Client: A phenylalanine sits on a loop beside the helices of my target, a DUF1232 domain-containing protein from an Ignavibacteria bacterium. My binder is an antibody Fv, numbered sequentially along each chain.

The target is: MKKSFSGENEIFDEFEAESSRISKNDLNSIVKKENTVSSKTFELDPGRFRKLINQIKLAISLVKDFRNKKYSDIPWRSIAMIAATILYFLNPFDVVPDLLPVFGFTDDALLFASVFKSIQTDLEKYCEWKGLSPDKYF

The starting design is: VH: EVQLVESGGGLVQPGGSLKLSCAASGFSISYYTMNWVRQAPGKGLEWVARITSKSRGGDTYYADSVKDRFTISRDDSKNTAYLQMNNLKTEDTAVYYCAREGLIFHGPLAYWGQGTLVTVSS VL: QTVVTQEPSLTVSPGGTVTLTCGSSTGPVGDKYAPNWVQQKPGQAPRGLIGSRSYRNSGTPARFSGSLLGGKAALTLSGVQPEDEAEYYCLLASVNTRVFGGGTKLTVL

The two are predicted to dock like this:
Amino acid sequence: MKKSFSGENEIFDEFEAESSRISKNDLNSIVKKENTVSSKTFELDPGRFRKLINQIKLAISLVKDFRNKKYSDIPWRSIAMIAATILYFLNPFDVVPDLLPVFGFTDDALLFASVFKSIQTDLEKYCEWKGLSPDKYF
Amino acid sequence: EVQLVESGGGLVQPGGSLKLSCAASGFSISYYTMNWVRQAPGKGLEWVARITSKSRGGDTYYADSVKDRFTISRDDSKNTAYLQMNNLKTEDTAVYYCAREGLIFHGPLAYWGQGTLVTVSS
Amino acid sequence: QTVVTQEPSLTVSPGGTVTLTCGSSTGPVGDKYAPNWVQQKPGQAPRGLIGSRSYRNSGTPARFSGSLLGGKAALTLSGVQPEDEAEYYCLLASVNTRVFGGGTKLTVL
């Protein structure tokens, strides 16, 4: 008998559970890897992935402001999800283009969309604090 | 809850064929890259084959020692990965493990089955 | 052809600290490879211990830490326990291949 699972909910749930392992040392590591993250966004086609590129840049900006204690009005769970997203984006095991030319239908694209939707309110608050327009990111 | 159960091992003569199965439960394999790793009696671990998830193209990769003799495959509707082994040699004698890659932090060999023994002997 | 080299064996006293290393024949470990660590106790299936350089898998005790050290992957055990006696395999992963080291047999006595 075949057991059927909803894959979108399962992969998001595993991502959220794994994000709970994020520590303050991970934030330090992410800040040190800012140039690497920036370089990896240049591997993406900006005509197709502009929103994701902007979201990753926003995520890095927030982690830096949080680590430097300039911005703290955000739950730790949201910081952990943001940090996990950046680390997932940097994952060296995923060297085949996982953001495929077929628009938005890969598990990676669905996962990123789900994560950013789940923390959208917190990111919009950060945008207001930073003086950024949320329309660029959502 | 994540479980991987290998089956299909046994005794086979040199030159023979065998097909291993890795039945997964507690998750859908459709989103994950799957690996086969083997361990000859009293020896270390050797990576054998890898098949990426459907969203990453379903691409296959093989160790040089098994290339052209082994074929990794997946049937996501049955939640099962396979290793077809042809033209078996005595040096293929090993316990064969399947392993699922992690999503973020657990790396390429995060979850393992208990293995199935393949013995190639005349 | 990439060769991954580990110490064949190491000995540590209970409560002590030991560092296992993992080197690549093709140059420094780091940007080319994502090092991972797998533990195998006698008579058992292997288990993933450290993924993505430094991240402990579920169930990995905090006394285990992964790092990069002098162009090699390193696994450090601080406050070693008797149940840590096992074989430890380094896996270096890249696009096309996964290569295990020969394993380090850790003896705790």

How do they meet?

Consultant: That residue, target F93, lies against heavy-chain P108 and light-chain A34 and A93. Heavy-chain L103, I104 and F105 in CDR-H3 cover a hydrophobic patch formed by target I11, F15, I22, A84, L87 and Y88. Nearby, heavy-chain arginines pair with target E14, D94 and D108. All structures and binding effects here come from computation, not measurement.

Client: Call the best design so far the reference. Does a candidate with heavy-chain Y31E and light-chain R53S bind less or more avidly?

Consultant: Less avidly, by prediction. Heavy-chain Y31 in CDR-H1 rests on target G7 and I11, while light-chain R53 in CDR-L2 sits near the like charge of target K33. Trading a ring for a carboxylate beside an acidic surface may hurt, but the candidate has no reliable pose and the changes cannot be separated.

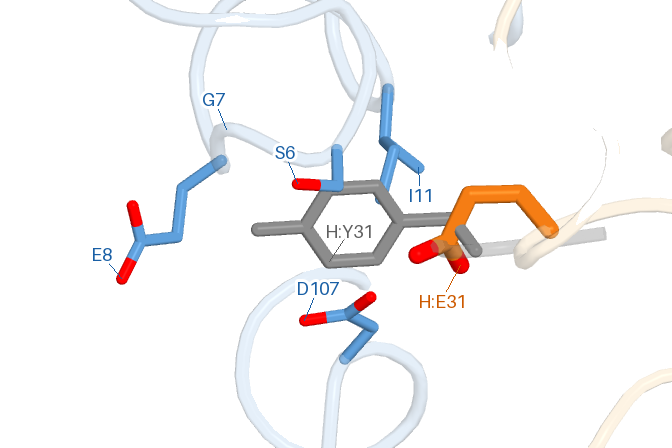
Heavy-chain Y31E is shown with the old side chain gray, the new one orange, and target residues including G7, I11 and D107 blue. Here and below, any dashes link polar atoms that lie close in one sampled model; only those that persist from model to model count as bonds in the text.

Client: What is your best estimate for heavy-chain I104Y: does it strengthen, weaken or preserve binding?

Consultant: It weakens binding, by this estimate. The isoleucine nestles against target F15 and Y88, and its backbone hydrogen-bonds to target E18. Tyrosine may be too bulky there, though the candidate cannot be placed with confidence.

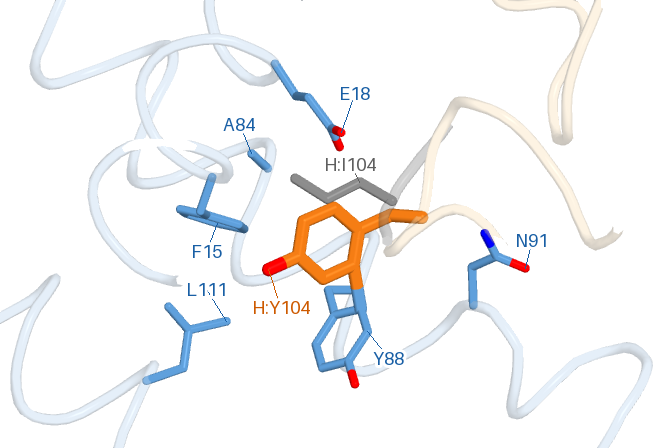
Heavy-chain I104Y is shown with target F15, E18, A84 and Y88.

Client: If the heavy-chain Y31S candidate were made, would it lose grip?

Consultant: No, its predicted grip stays about the same. Serine gives up target G7, keeps I11 and adds a hydrogen bond to D107 as the pose shifts. The polar contact may offset the lost packing. The starting design remains the reference.

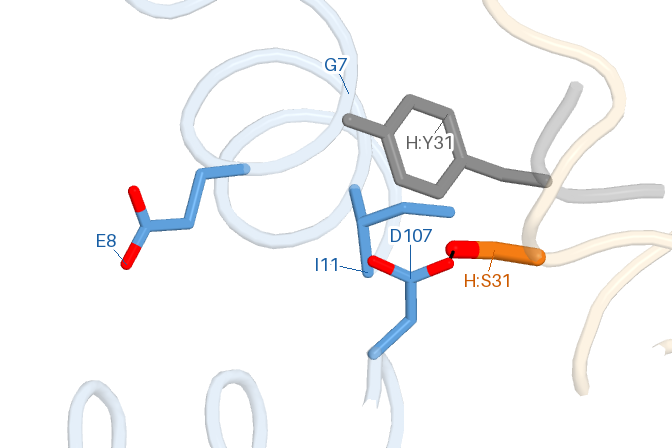
Heavy-chain Y31S appears with target G7, E8, I11 and D107.

Client: Suppose the reference acquires heavy-chain G102S. Which way does binding move?

Consultant: Upward, the prediction says. This CDR-H3 glycine has no stable contact, and serine only grazes target E18. The pose shifts, however: heavy-chain S55 and H106 gain hydrogen bonds to target D108 and N91 respectively, while heavy-chain I104 and F105 lose some contacts. Serine may help by restricting a flexible loop. It is carried forward.

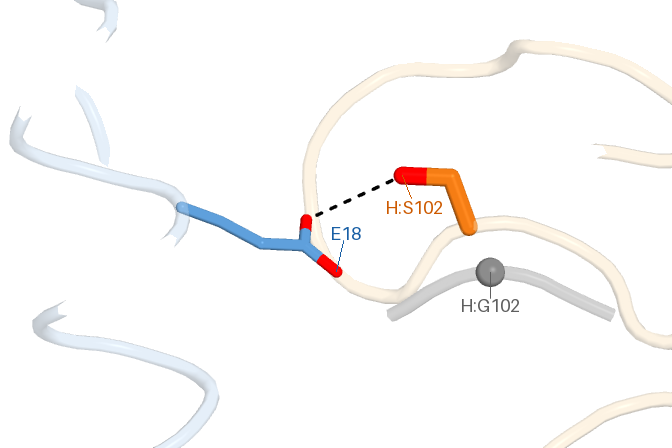
Heavy-chain G102S is drawn with target E18.

Client: Do light-chain A34I and Y55N together make binding less or more avid?

Consultant: More avid, as modelled. In CDR-L1, isoleucine keeps alanine's contact with target F93 and offers the ring more hydrophobic surface. In CDR-L2, the tyrosine leans on target R21, whereas asparagine hydrogen-bonds to that residue's backbone and to target D26. Either change could supply the gain, and both join the reference.

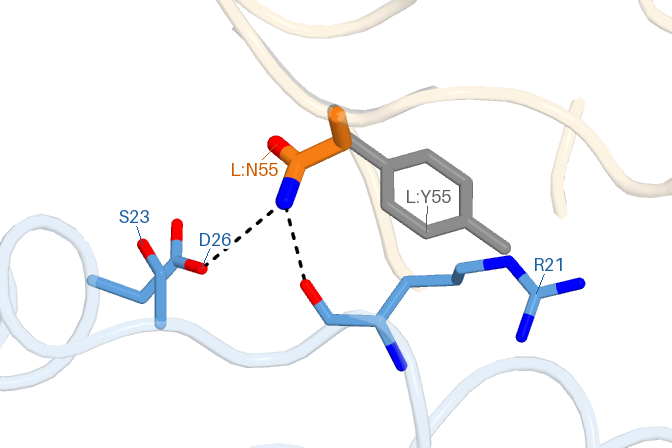
Light-chain Y55N is shown with target R21, S23 and D26, with the old binder laid onto the new pose.

Client: Could you estimate whether heavy-chain S102L with I104V strengthens, weakens or preserves binding?

Consultant: The pair weakens it greatly, by this estimate. In the current reference, heavy-chain S102 hydrogen-bonds to target E18, and heavy-chain I104 fits among target F15, E18, S19, A84 and L87. Leucine would put a greasy group where a hydroxyl meets a carboxylate, and valine would fill less space. No trustworthy pose emerges, and this pair alone cannot show which matters.

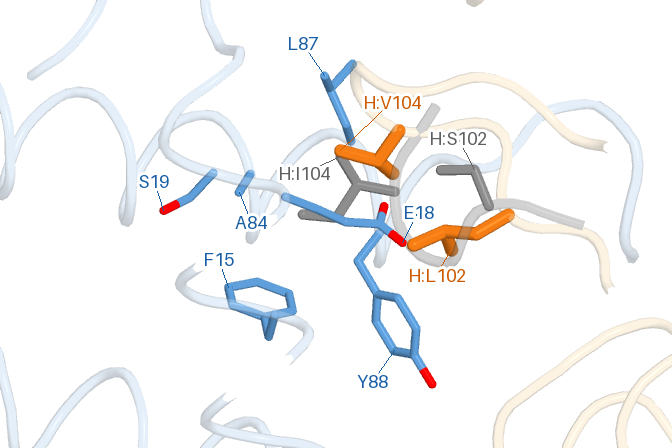
Heavy-chain S102L and I104V are laid onto the earlier design's pose, with target F15, E18, A84 and L87.

Client: Would a candidate with heavy-chain I104Y and F105E lose grip?

Consultant: Yes, its grip is expected to loosen sharply. Beside the isoleucine's pocket, heavy-chain F105 covers target R21, I22 and L87. The pair plausibly crowds the pocket while pushing a charge onto hydrophobic surface, but there is no dependable pose to confirm that.

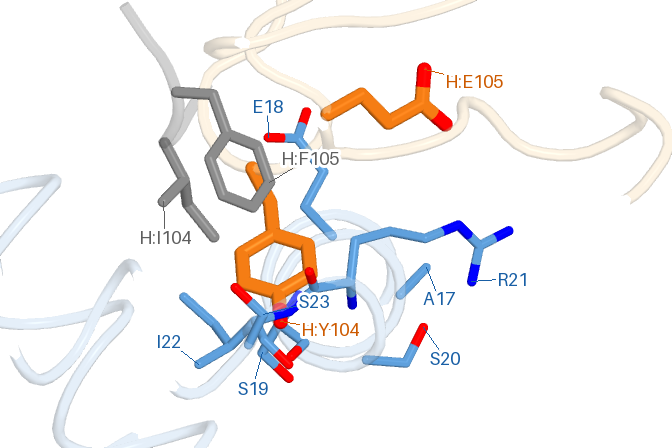
Heavy-chain I104Y and F105E are laid onto the earlier design's pose, with target E18, S19, R21 and I22.

Client: If the reference takes heavy-chain I104R, where does binding go?

Consultant: Steeply downward, by prediction. The candidate's placement is uncertain, but I infer that a long, charged arginine suits the space between target F15, A84 and L87 far less than compact isoleucine does.

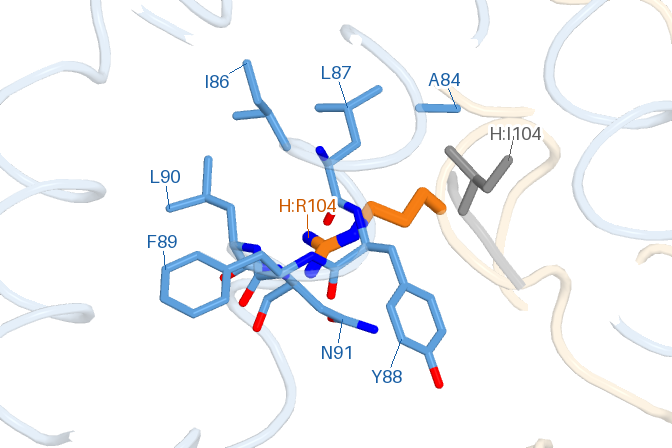
Heavy-chain I104R is laid onto the earlier design's pose, with target A84, L87, Y88 and N91.

Client: Does the heavy-chain F105M candidate bind less or more avidly than the reference?

Consultant: Less avidly, as computed. Methionine keeps target I22 and picks up E18, but lets go of R21 and L87. The pose shifts, and heavy-chain H106 comes away from target P92 and F93. Hydrophobicity alone seems insufficient, and the flat, rigid ring may brace the loop. Phenylalanine stays.

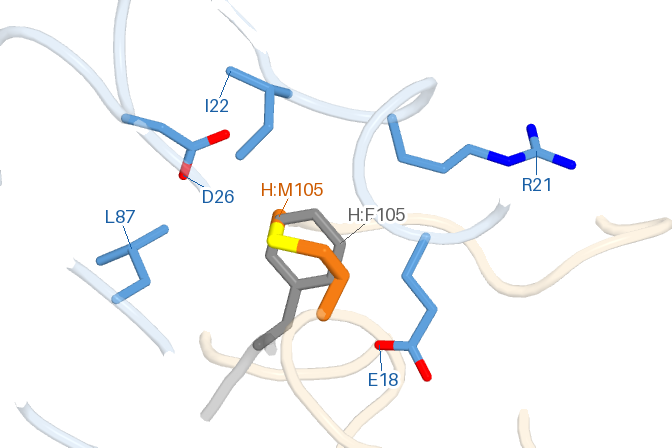
Heavy-chain F105M appears with target E18, R21, I22 and L87.

Client: By your estimate, does heavy-chain H106P strengthen, weaken or preserve binding?

Consultant: It roughly preserves predicted binding. Histidine lies along target N91, P92 and F93, while proline merely brushes N91. A new hydrogen bond from the heavy-chain L103 backbone to target N91 may compensate. The reference keeps histidine.

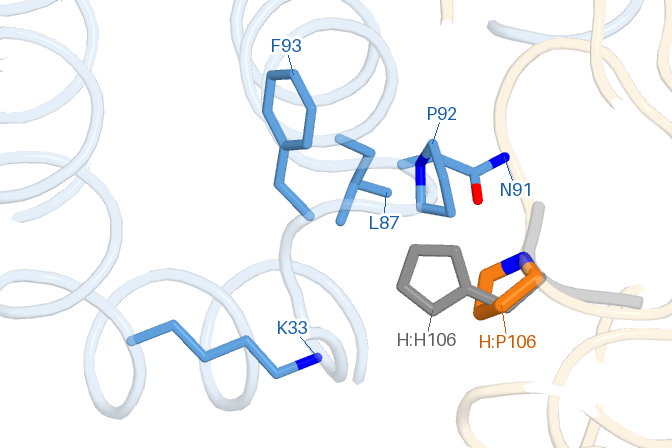
Heavy-chain H106P is drawn with target N91, P92 and F93.

Client: Would heavy-chain F27K cost the antibody any grip?

Consultant: No, the modelled grip is much the same. This CDR-H1 phenylalanine hardly reaches target E10, and lysine forms a salt bridge with target E14. Such pairs often yield little, because both charges are already well solvated by water. The change is not kept.

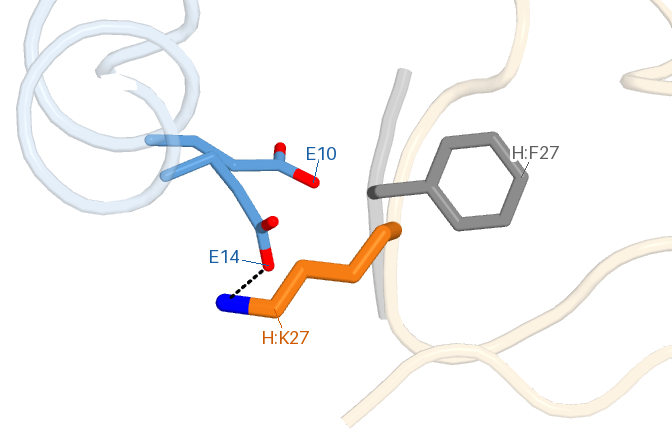
Heavy-chain F27K is shown with target E10 and E14.

Client: Imagine adding heavy-chain H106W and light-chain R98I. Which direction does binding move?

Consultant: Probably nowhere; the prediction stays flat. Tryptophan retains target N91 and P92, leaves F93, and reaches K33, L87 and L90. The isoleucine in CDR-L3 loses arginine's faint touch on target F93. Meanwhile, heavy-chain S102 loses its hydrogen bond to target E18, so gains and losses may cancel. Neither change is kept.

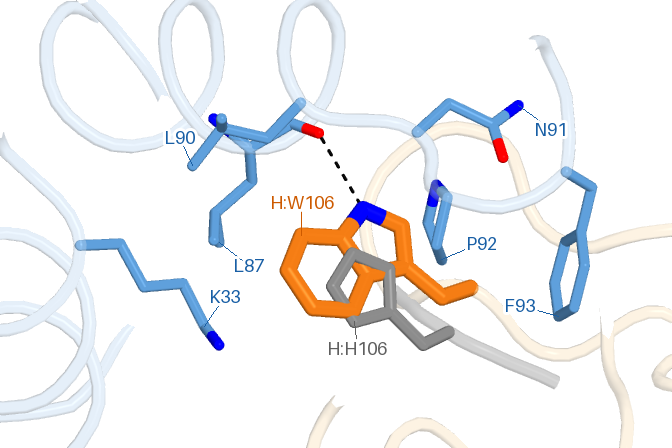
Heavy-chain H106W appears with target K33, L87, L90, N91 and P92.

Client: With heavy-chain A110E and light-chain R53T, is binding less or more avid?

Consultant: More avid, by prediction. The CDR-H3 alanine has no steady partner, whereas glutamate forms a salt bridge with target R21, despite the like charge of target E18 nearby. Light-chain position 53 has no lasting contact before or after. The bridge is a tempting explanation, but nothing isolates it. Both changes enter the reference.

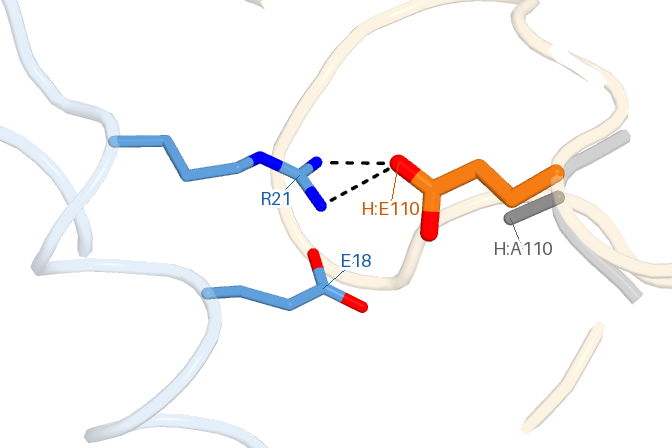
Heavy-chain A110E is drawn with target E18 and R21.

Client: What is your estimate for heavy-chain P108S: stronger, weaker or preserved binding?

Consultant: Preserved, by this estimate. In this reference the proline no longer holds onto the target, and neither does serine. Elsewhere, heavy-chain I104 trades target S19 and L87 for I22 and Y88, with no evident net benefit. Proline stays.

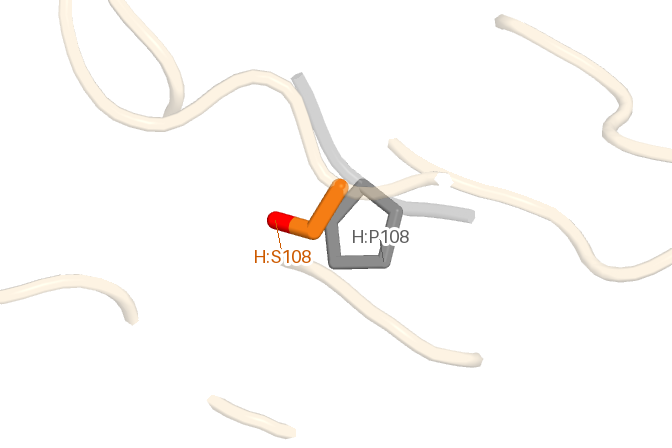
Heavy-chain P108S is shown with no target residue close enough to draw.

Client: If heavy-chain I104V and light-chain V95I were combined, would the grip loosen?

Consultant: No, the expected grip holds about level. Valine keeps most of isoleucine's packing and the backbone hydrogen bond to target E18. In CDR-L3, packing against target F93 gives way to glancing contacts with P92, F93 and D94. Valine's tolerance here suggests that heavy-chain S102L drives the earlier pair's large drop, although the backgrounds differ. The reference is unchanged.

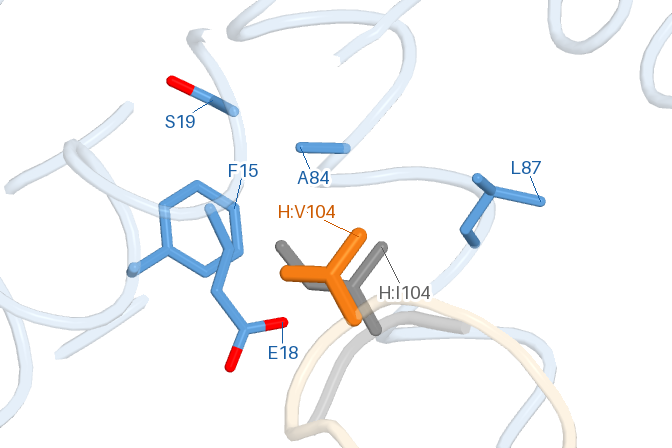
Heavy-chain I104V appears with target F15, E18, A84 and L87.

Client: Suppose the reference acquires heavy-chain I29F. Where does binding move?

Consultant: Upward, most likely, on the computed evidence. Neither side chain has a stable target contact, so direct packing does not explain it. However, neighbouring heavy-chain S28 now rests on target I11 and hydrogen-bonds to target E14 through both backbone and side chain. Phenylalanine may reshape CDR-H1 from within. It is carried forward.

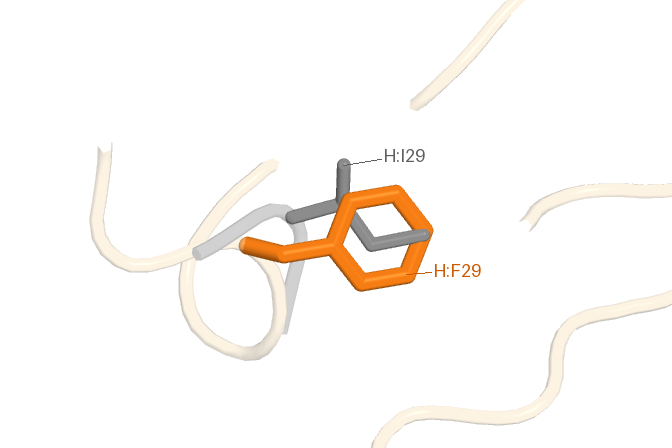
Heavy-chain I29F is shown with no target residue near enough to draw.

Client: Which design comes out best overall?

Consultant: The one carrying heavy-chain I29F, G102S and A110E with light-chain A34I, R53T and Y55N. It is predicted to bind far better than the start, and its interface is modelled with confidence.

Its sequence is: VH: EVQLVESGGGLVQPGGSLKLSCAASGFSFSYYTMNWVRQAPGKGLEWVARITSKSRGGDTYYADSVKDRFTISRDDSKNTAYLQMNNLKTEDTAVYYCARESLIFHGPLEYWGQGTLVTVSS VL: QTVVTQEPSLTVSPGGTVTLTCGSSTGPVGDKYIPNWVQQKPGQAPRGLIGSTSNRNSGTPARFSGSLLGGKAALTLSGVQPEDEAEYYCLLASVNTRVFGGGTKLTVL

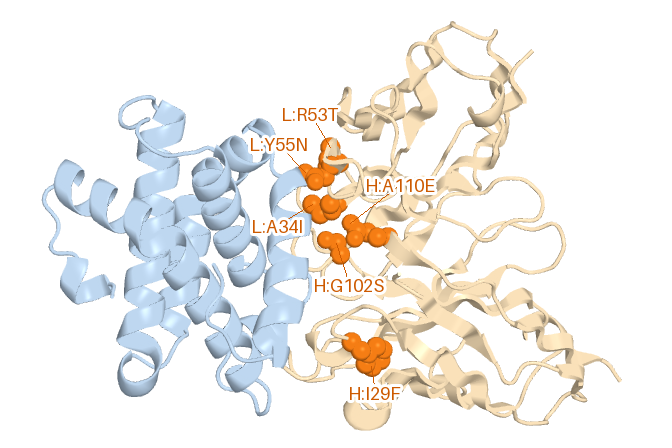
The whole final complex shows the target pale blue, the binder pale orange, and the side chains that differ from the start as orange spheres.

Client: So what does this target want from a binder?

Consultant: The predictions favor a hydrophobic CDR-H3 core: heavy-chain L103 against target I11, F15 and Y88, a compact branched residue at heavy-chain 104, and an aromatic ring at heavy-chain 105 over target R21, I22 and L87. Target F93 is met by nonpolar side chains at light-chain 34 and 93.

Around that core, they favor matched polar partners. Heavy-chain S28 and Y32 meet target E14, heavy-chain R100 and a small hydroxyl at 102 meet target E18, and heavy-chain R50 and R56 meet target D94 and D108. An acid at heavy-chain 110 may help opposite target R21, while phenylalanine at heavy-chain 29 seems to help indirectly.

Heavy-chain 106 and 108 tolerate the replacements tried, and extra contacts do not always raise predicted binding. The predictions argue against bulk or charge at heavy-chain 104, against losing the ring at 105, and probably against a large hydrophobic side chain at 102.